An exposed β-strand offers a binder backbone groups for hydrogen bonding, but water already satisfies them, and a partner that displaces it must also suit the surrounding side chains. On this target, a CYTH domain-containing protein from Nitrospirota, such a strand lay near a proline-bearing loop and a helix with both polar and nonpolar residues. A nanobody was varied against this mixed surface by a script. All structures and outcomes here were predicted rather than measured, and real binding may differ.

Target sequence: MSAAPLIFRKNTLIEKHQIEGNDPPGRSFSRAVLITRTATGYTAKAQYESVVVETPSLPTIAEALRHLAGQLQKIGFRRLRTRLNFRGKKYYAEKEPWVDYPDPA

Starting nanobody: EVQLLESGGGLVQPGGSLRLSCAASGFDIKYYVMSWVRQAPGKGPEWVSGILLSPALTYYADSVQGRFTISRDNSKNTLYLQMNSLRAEDTAVYYCARNLLVINANDEITLVELSRGQGTLVTVSS

Structure prediction before any mutation:
């Protein structure tokens, strides 16, 4: 096991989004997506039961969310949409628009 | 309590077929990535096949591709492995495993084993 990395990089959780849709068996689900600011951009991470996904660091939060939706779509999640819930401690949710991620062909 | 119970092993001649079953309890298999792992005498474990949350997403080791078929019946909470065209090198104890699926920052899919059963012995011999 390598030593702990040098801590010049600060990854900070900055937002929580809600992701909704249907899991591969077809059940509705709703989970948090954690957005972390990195030295080079943003990552998105989610866990739903036995599935854990994390994106590369991407230039914008929108790109990170789209990539995460793509990862989930690859393994059979469908009808995905996200909405900002929290930025820091501030709650947004119902006043924010949903962003839809169309099912793949 | 999570339990996985394999059955269906036995003695079969080369070229024959067997169907393994894995009865699961304590969790619902449709929400997990399930896999088969085998261990031949004197060797380390070898991943054989996996089935993701969607039944259409199945994966196989090169050594069994085209001969083995993984499936599950969610209503019976049971995982299956249909093994055709069996060869002597398929002789092993076969384990059913429950897995966590991880997609990492490099878009790589990995499986982390959460539990496995006691195994069922398959012997392929003339």
């Amino acid at each position: 096991m390598s030593a702990a990395p040098l801590i010049f990089r600060k990854n900070t959780l900055i937002e929580k989004h809600q992701i909704e849709g249907n899991d591969p068996p077809g059940r509705s689900f709703s989970r948090a997506v954690l957005i972390t600011r990195t030295a080079t951009g943003y990552t998105a991470k989610a866990q739903y039961e036995s599935v854990v996904v994390e994106t590369p660091s991407l230039p914008t939060i929108a790109e990170a969310l789209r990539h995460l939706a793509g990862q989930l779509q690859k393994i059979g999640f469908r009808r995905l949409r996200t909405r900002l819930n929290f930025r820091g401690k501030k709650y947004y949710a119902e006043k924010e628009p949903w962003v839809d991620y169309p099912d793949p062909a | 309590e999570v339990q996985l119970l394999e059955s269906g092993g036995g003695l079969v001649q080369p070229g024959g077929s067997l169907r393994l079953s894995c009865a699961a309890s304590g969790f619902d298999i449709k929400y997990y990535v399930m896999s088969w792992v085998r261990q031949a005498p004197g060797k380390g474990p070898e991943w054989v096949s996996g089935i993701l949350l969607s039944p259409a997403l199945t994966y196989y080791a090169d050594s069994v591709q085209g001969r083995f078929t993984i499936s599950r019946d969610n209503s019976k909470n049971t995982l299956y492995l249909q093994m055709n065209s069996l060869r002597a090198e398929d002789t092993a104890v076969y384990y059913c495993a429950r897995n966590l699926l991880v997609i990492n920052a490099n878009d790589e899919i990995t499986l982390v084993e959460l539990s496995r059963g006691q195994g069922t012995l398959v012997t392929v011999s003339s």

Numbering runs sequentially along each chain, without an antibody scheme, and residues belong to the nanobody unless marked as the target's. In the starting model, CDR3 ran along the strand and reached the helix, with CDR1 and CDR2 on the neighboring surface. Each step was compared with the parent sequence, the best design up to that point.

## Step 1: Leu53→Gln + Leu100→Arg

Leu53 in CDR2 rested on target Pro24, and Leu100 in CDR3 on target Ser50 and Val52. The double replacement came out ahead in the prediction and became the parent sequence. Gln53 kept the proline contact, while Arg100 only grazed target Gln47, Ser50 and Val52. Polar side chains may have suited partly exposed positions, but neither replacement could be credited alone.

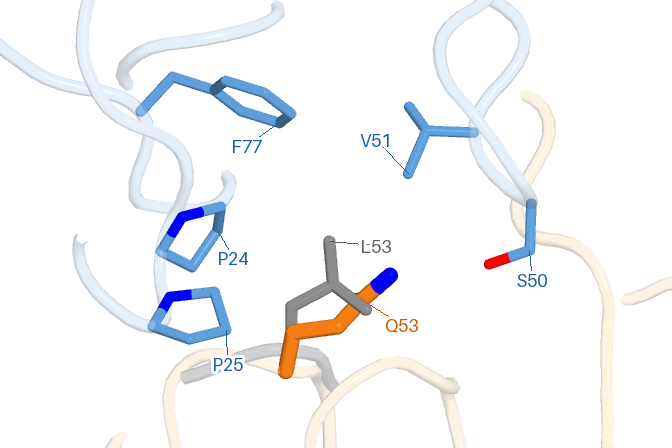
Leu53→Gln, with the old side chain gray, the new one orange, and target residues including Pro24 and Pro25 blue. Each close-up shows one of several predicted models, with close polar atoms joined by dashes; the discussion ignores those that don't recur across predictions.

## Step 2: Leu101→Asn

Leu101 in CDR3 paired its backbone with target Ser50 and Val52 and lay against target Ile75. The variant ranked far lower and was discarded. No reliable binding arrangement emerged. Asparagine is similar in size but polar, so the pairing probably needed support from nonpolar contact with the helix.

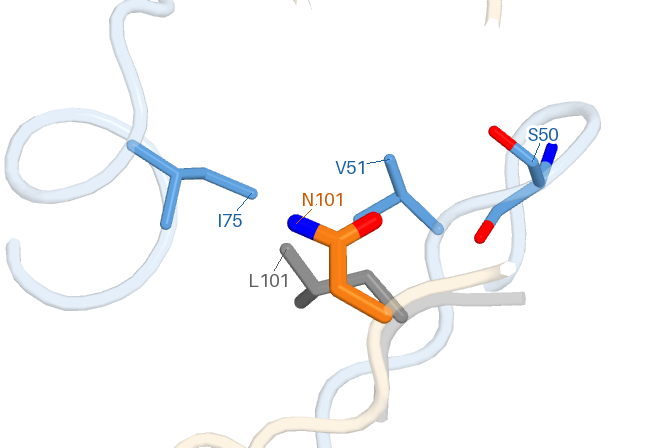
Leu101→Asn beside target Ser50, Val51 and Ile75.

## Step 3: Leu57→Ile

In CDR2, Leu57 also leaned on target Ile75. Its isomer ranked about level, and the parent sequence stood. Ile57 made the same contact, suggesting that the exact branching mattered little here.

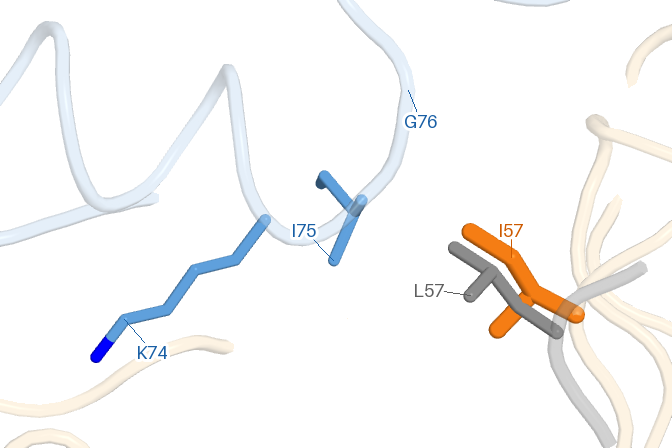
Leu57→Ile near target Lys74, Ile75 and Gly76.

## Step 4: Ser54→Arg + Asn104→Phe

Ser54 in CDR2 brushed target Pro24, Ile75 and Gly76, while Asn104 in CDR3 lightly met target Glu54 and Gln71. The pair was computed to be strongly unfavorable and was dropped. The nanobody could no longer be placed with confidence. Both replacements added bulk, and either might have crowded the interface.

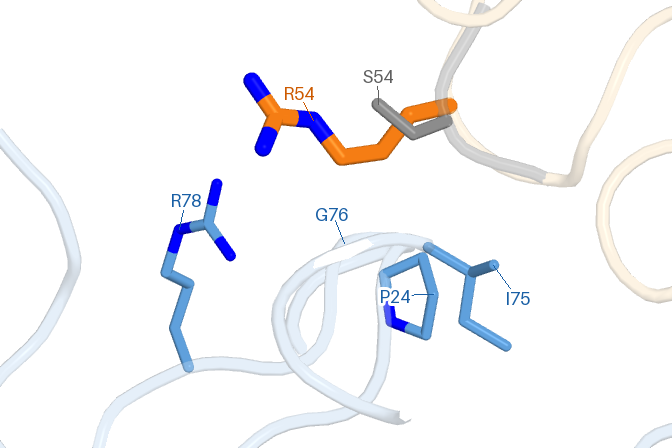
Ser54→Arg with target Pro24, Ile75, Gly76 and Arg78.

## Step 5: Tyr31→Ala

Tyr31 in CDR1 lay against target Pro25 and Arg27, and its backbone hydrogen-bonded to target Ser50. Alanine came out far behind in the prediction, so tyrosine stayed. The backbone bond survived, but the ring's contacts vanished, and Asp107 in CDR3 no longer rested against target His67. The broad aromatic side chain had probably helped to seat the nanobody.

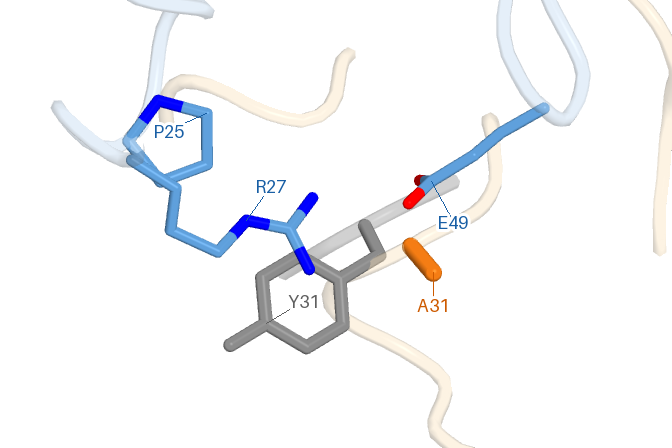
Tyr31→Ala facing target Pro25, Arg27 and Glu49.

## Step 6: Asn104→Arg + Asp107→His

Asn104 had only marginal contact with target Glu54 and Gln71, whereas Asp107 hydrogen-bonded to target His67 and Gln71 and sat against that histidine. This variant ranked far lower and was set aside. Its modelled placement was too uncertain to interpret. Loss of the carboxylate, a good hydrogen-bond acceptor, was a plausible cause, though Arg104 may have contributed.

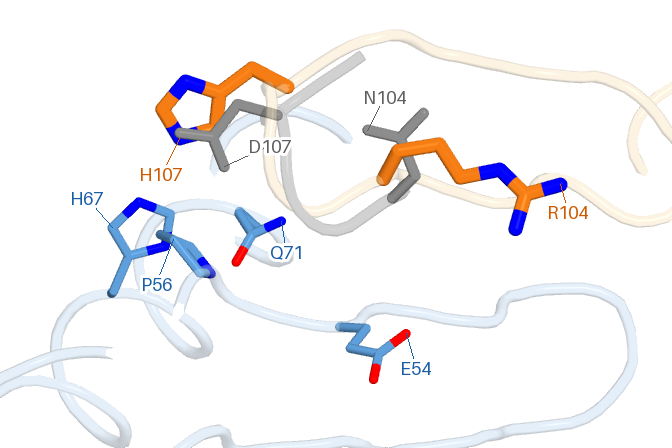
Asn104→Arg + Asp107→His among target Glu54, Pro56, His67 and Gln71.

## Step 7: Tyr31→Phe + Leu52→Ile

Tyr31 covered target Pro25 and Arg27, and Leu52 in CDR2 pressed on target Ile75. Together the replacements were computed to be very unfavorable, and neither was kept. Phe31 preserved the tyrosine's contacts, but Ile52 scarcely reached target Ile75, and Asp107 lost its close fit against target His67. Branching nearer the backbone may have spoiled the packing at position 52, although the missing hydroxyl could also have mattered.

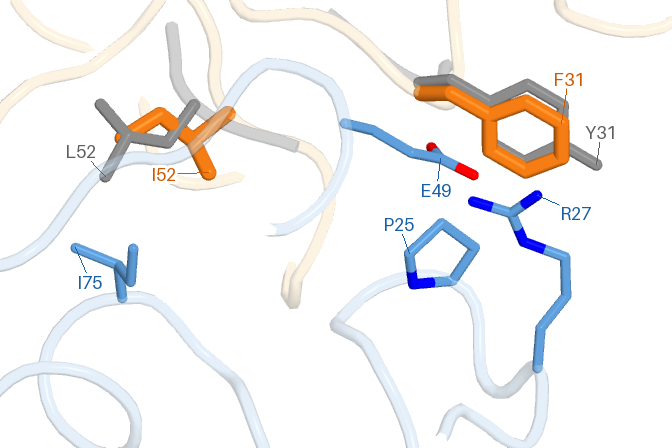
Tyr31→Phe + Leu52→Ile with target Pro25, Arg27, Glu49 and Ile75.

## Step 8: Ser54→Asp

Ser54 sat just within reach of target Pro24, Ile75 and Gly76. Aspartate ranked higher and entered the parent sequence. Its contacts were equally faint and did not explain the gain. One possibility was longer-range attraction to basic residues such as target Arg78, which would also fit the poor result of the pair containing Arg54.

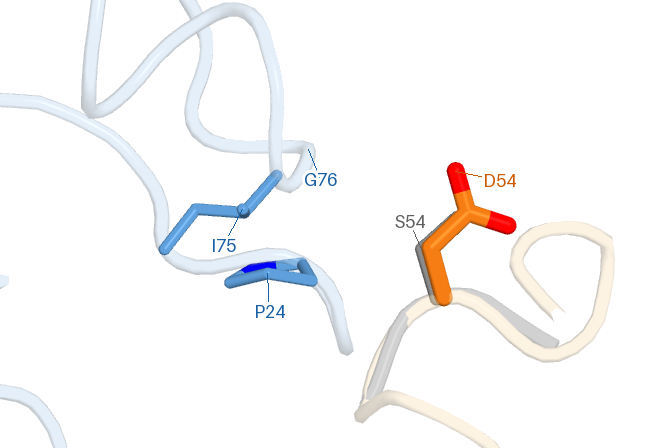
Ser54→Asp next to target Pro24, Ile75 and Gly76.

## Step 9: Ala105→Ser

Ala105 in CDR3 skimmed target Glu54, Thr55 and Pro56. The prediction hardly changed, and alanine remained. Serine settled more closely against target Glu54, but extra contact at this end of the strand apparently offered little.

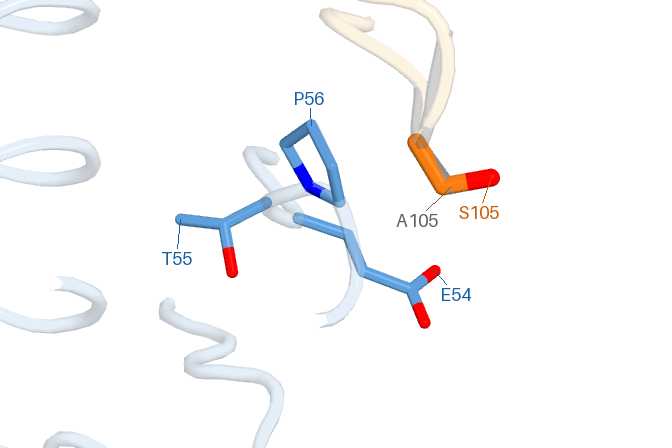
Ala105→Ser alongside target Glu54, Thr55 and Pro56.

## Step 10: Tyr31→Phe + Val102→Pro

Tyr31 contacted target Pro25, Arg27 and Ser50, while Val102 in CDR3 only brushed target Val52. The variant fell far behind in the prediction and was abandoned. No dependable complex was obtained. Proline lacks an amide hydrogen and restricts the backbone, so it may have distorted the pairing made by its neighbors Leu101 and Ile103. Its effect could not be separated from that of Phe31.

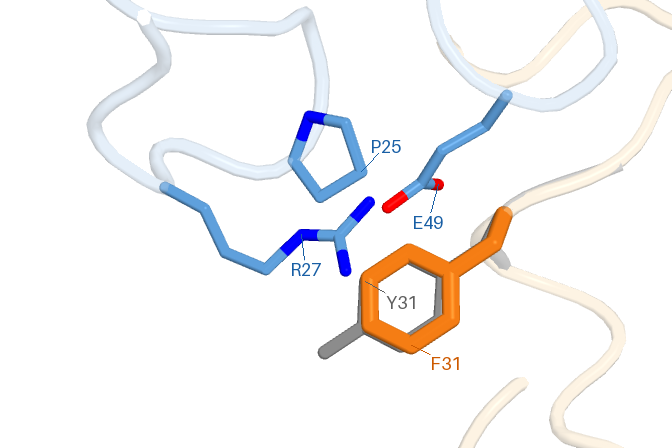
Tyr31→Phe near target Pro25, Arg27 and Glu49, with the variant laid onto the parent sequence's pose.

## Step 11: Tyr31→Met + Asn99→Ser

Besides lying on target Pro25 and Arg27, Tyr31 bonded through its backbone to target Ser50, which Asn99 in CDR3 touched lightly. The pair ranked far below the parent sequence and was rejected. Met31 retained the packing but lost the hydrogen bond, and Ser99 remained marginal. A flexible chain may have been a poor substitute for a ring, or Asn99 may have helped to shape CDR3.

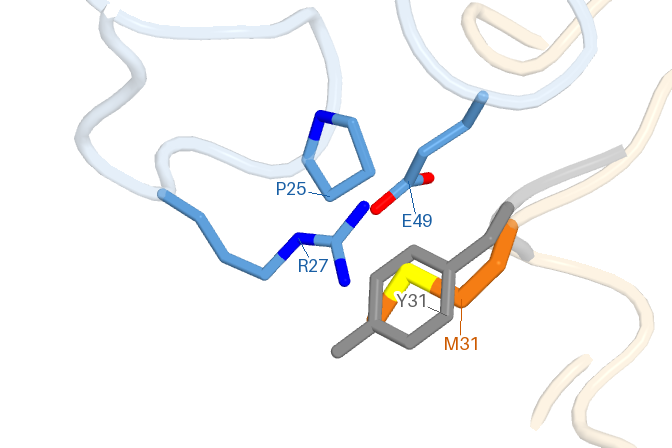
Tyr31→Met opposite target Pro25, Arg27 and Glu49.

## Step 12: Ala105→Thr + Asp107→Gly

Ala105 lay loosely by target Glu54, Thr55 and Pro56. Asp107 fitted against target Pro56 and His67 and hydrogen-bonded to target His67 and Gln71. The combination was computed to be highly unfavorable and went no further. Thr105 gained closer contact with target Glu54 and Thr55, but Gly107 merely grazed target Gln71. The lost hydrogen bonds probably outweighed any added packing.

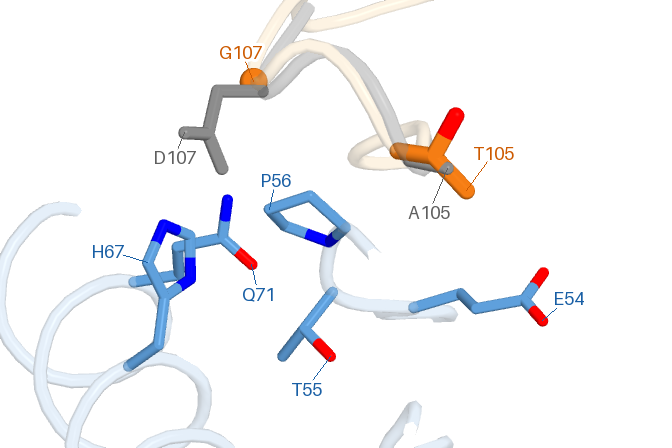
Ala105→Thr + Asp107→Gly with target Glu54, Thr55, Pro56, His67 and Gln71.

## Step 13: Val33→Ala + Arg100→Lys

Val33 in CDR1 had no consistent contact with the target, and Arg100 by now rested on target Ser50 and Val52. The replacements were computed to be favorable, and both were carried forward. Ala33 likewise made no lasting contact, while Lys100 lay against target Val52 alone. These contacts did not account for the improvement, which could have come from either position.

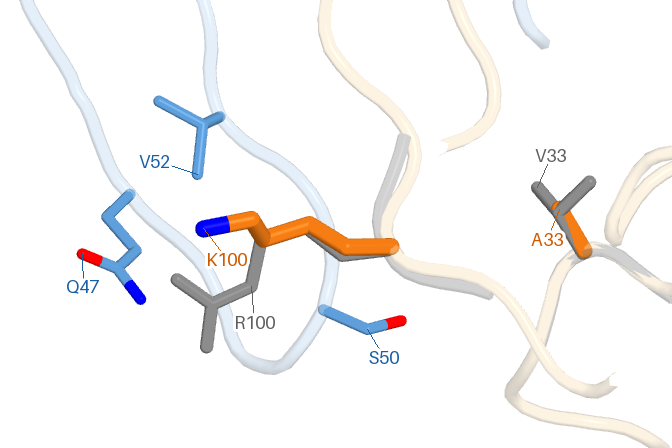
Val33→Ala + Arg100→Lys with target Gln47, Ser50 and Val52.

## Step 14: Ala105→Ser + Leu114→Glu

Ala105 faintly touched target Glu54, Thr55 and Pro56, and Leu114, later in CDR3, had no regular partner on the target. The variant ranked about even with the parent sequence, which was retained. Ser105 closed on target Glu54 and Asp107 on target Pro56, while Tyr31 lost its backbone bond to target Ser50. These shifts were presumably minor or offset one another.

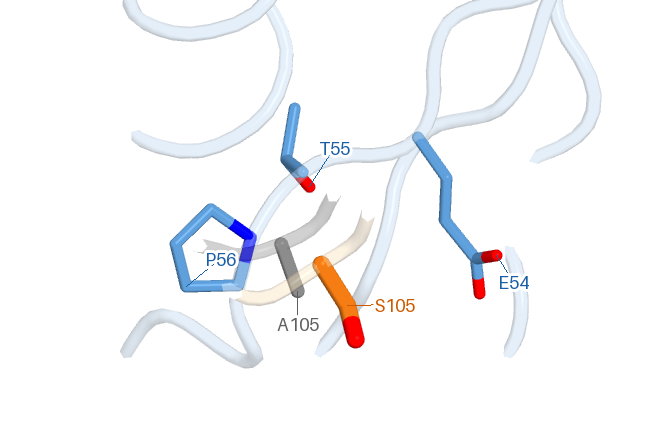
Ala105→Ser by target Glu54, Thr55 and Pro56.

## Step 15: Lys100→Ile

Lys100 leaned against target Val52. Isoleucine came out neither ahead nor behind in the prediction and was not adopted. It made only glancing contact with target Ser50 and Val52, implying that neither positive charge nor close packing was essential here.

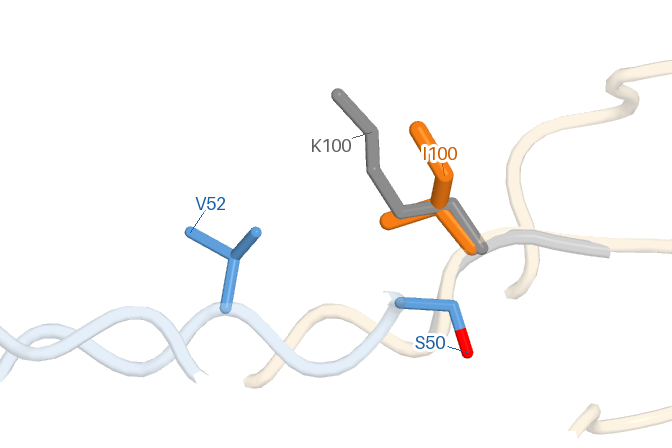
Lys100→Ile beside target Ser50 and Val52.

## Step 16: Asp107→Arg

Asp107 hydrogen-bonded to both His67 and Gln71 on the target helix. Arginine ranked far lower, leaving aspartate in place. Arg107 bonded to target His67 and lay against it, but the link to target Gln71 was gone. A short acceptor seemed to bridge the two in a way that a long, positively charged donor could not.

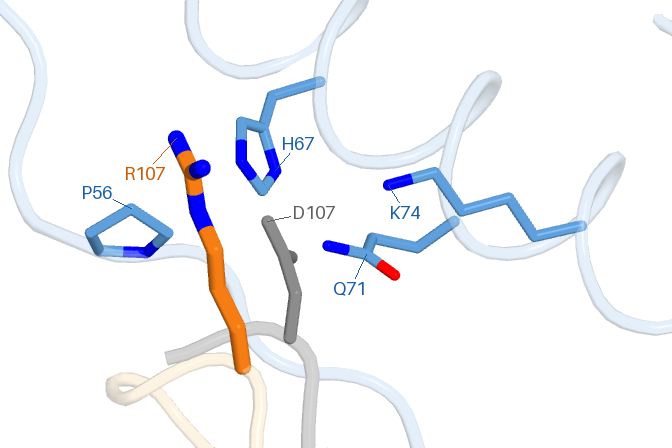
Asp107→Arg among target Pro56, His67, Gln71 and Lys74.

## Step 17: Lys30→Val

Lys30 in CDR1 just reached target Pro25. The replacement was computed to be roughly neutral, and lysine stayed. Valine fitted more closely against the proline, but this contact was probably too peripheral to matter.

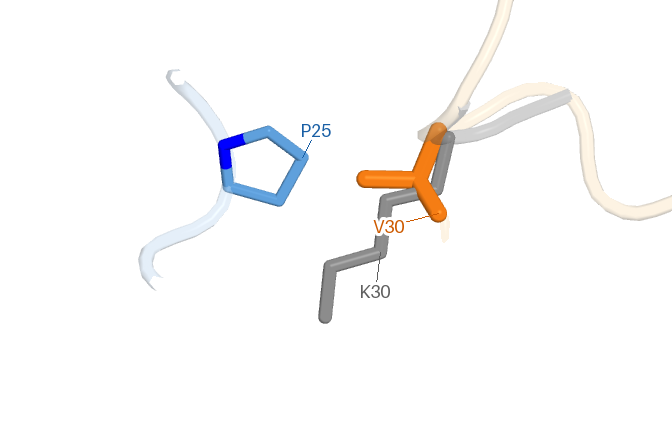
Lys30→Val next to target Pro25.

## Step 18: Leu57→Trp + Lys100→Met

Leu57 sat against target Ile75, and Lys100 against target Val52. The pair came out far behind in the prediction and was not kept. Met100 maintained the valine contact, whereas Trp57 left target Ile75 and only skimmed target Lys74. Since position 100 had tolerated varied side chains, the bulky tryptophan was the likelier cause.

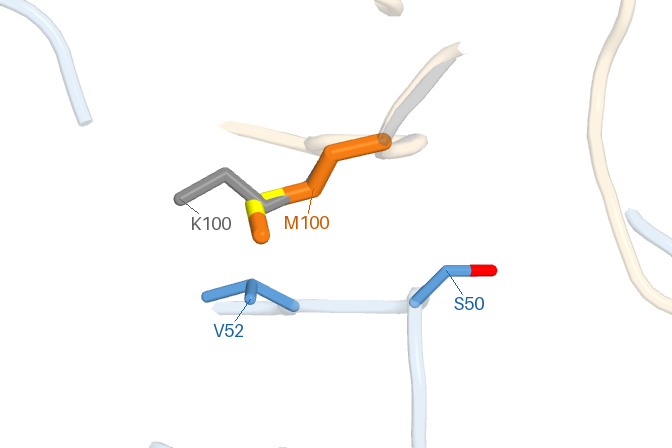
Lys100→Met near target Ser50 and Val52.

## The resulting design

The best design was that of step 13, which ranked far higher than the start and had a confidently predicted interface. Relative to the starting nanobody, it carried Val33→Ala + Leu53→Gln + Ser54→Asp + Leu100→Lys.

Final sequence: EVQLLESGGGLVQPGGSLRLSCAASGFDIKYYAMSWVRQAPGKGPEWVSGILQDPALTYYADSVQGRFTISRDNSKNTLYLQMNSLRAEDTAVYYCARNKLVINANDEITLVELSRGQGTLVTVSS

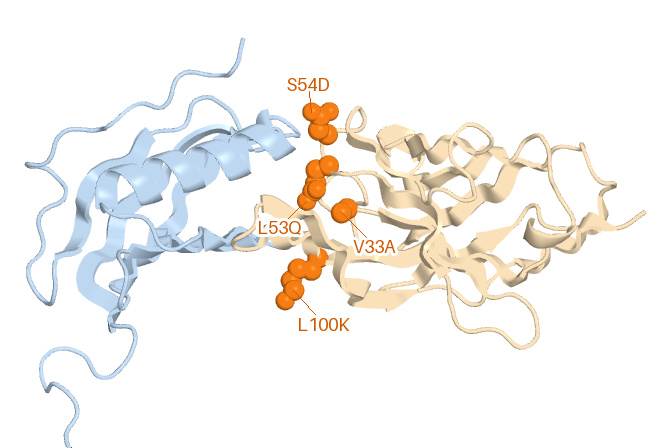
The whole final complex, with the target pale blue, the nanobody pale orange, and side chains that differ from the start as orange spheres.

The predictions favored a binder that kept its central contacts. The backbones of Leu101 and Ile103 paired with target Ser50, Val52 and Glu54, while their side chains joined Leu52 and Leu57 around target Ile75, a patch that appeared to suit medium-sized aliphatic residues. Two other contacts flanked this core: tyrosine at position 31 against target Pro25 and Arg27, and a short carboxylate at position 107 bridging target His67 and Gln71.

The predicted gains arose outside that core, and only the benefit of Asp54 was isolated. Positions 30, 100 and 105 allowed some variety. The predictions argued most directly against a polar residue such as asparagine at 101, removal of the ring at 31, and arginine at 107. On the weaker evidence of paired replacements, they also discouraged proline within the paired strand, isoleucine at 52, and bulky side chains at 54, 57 and 104.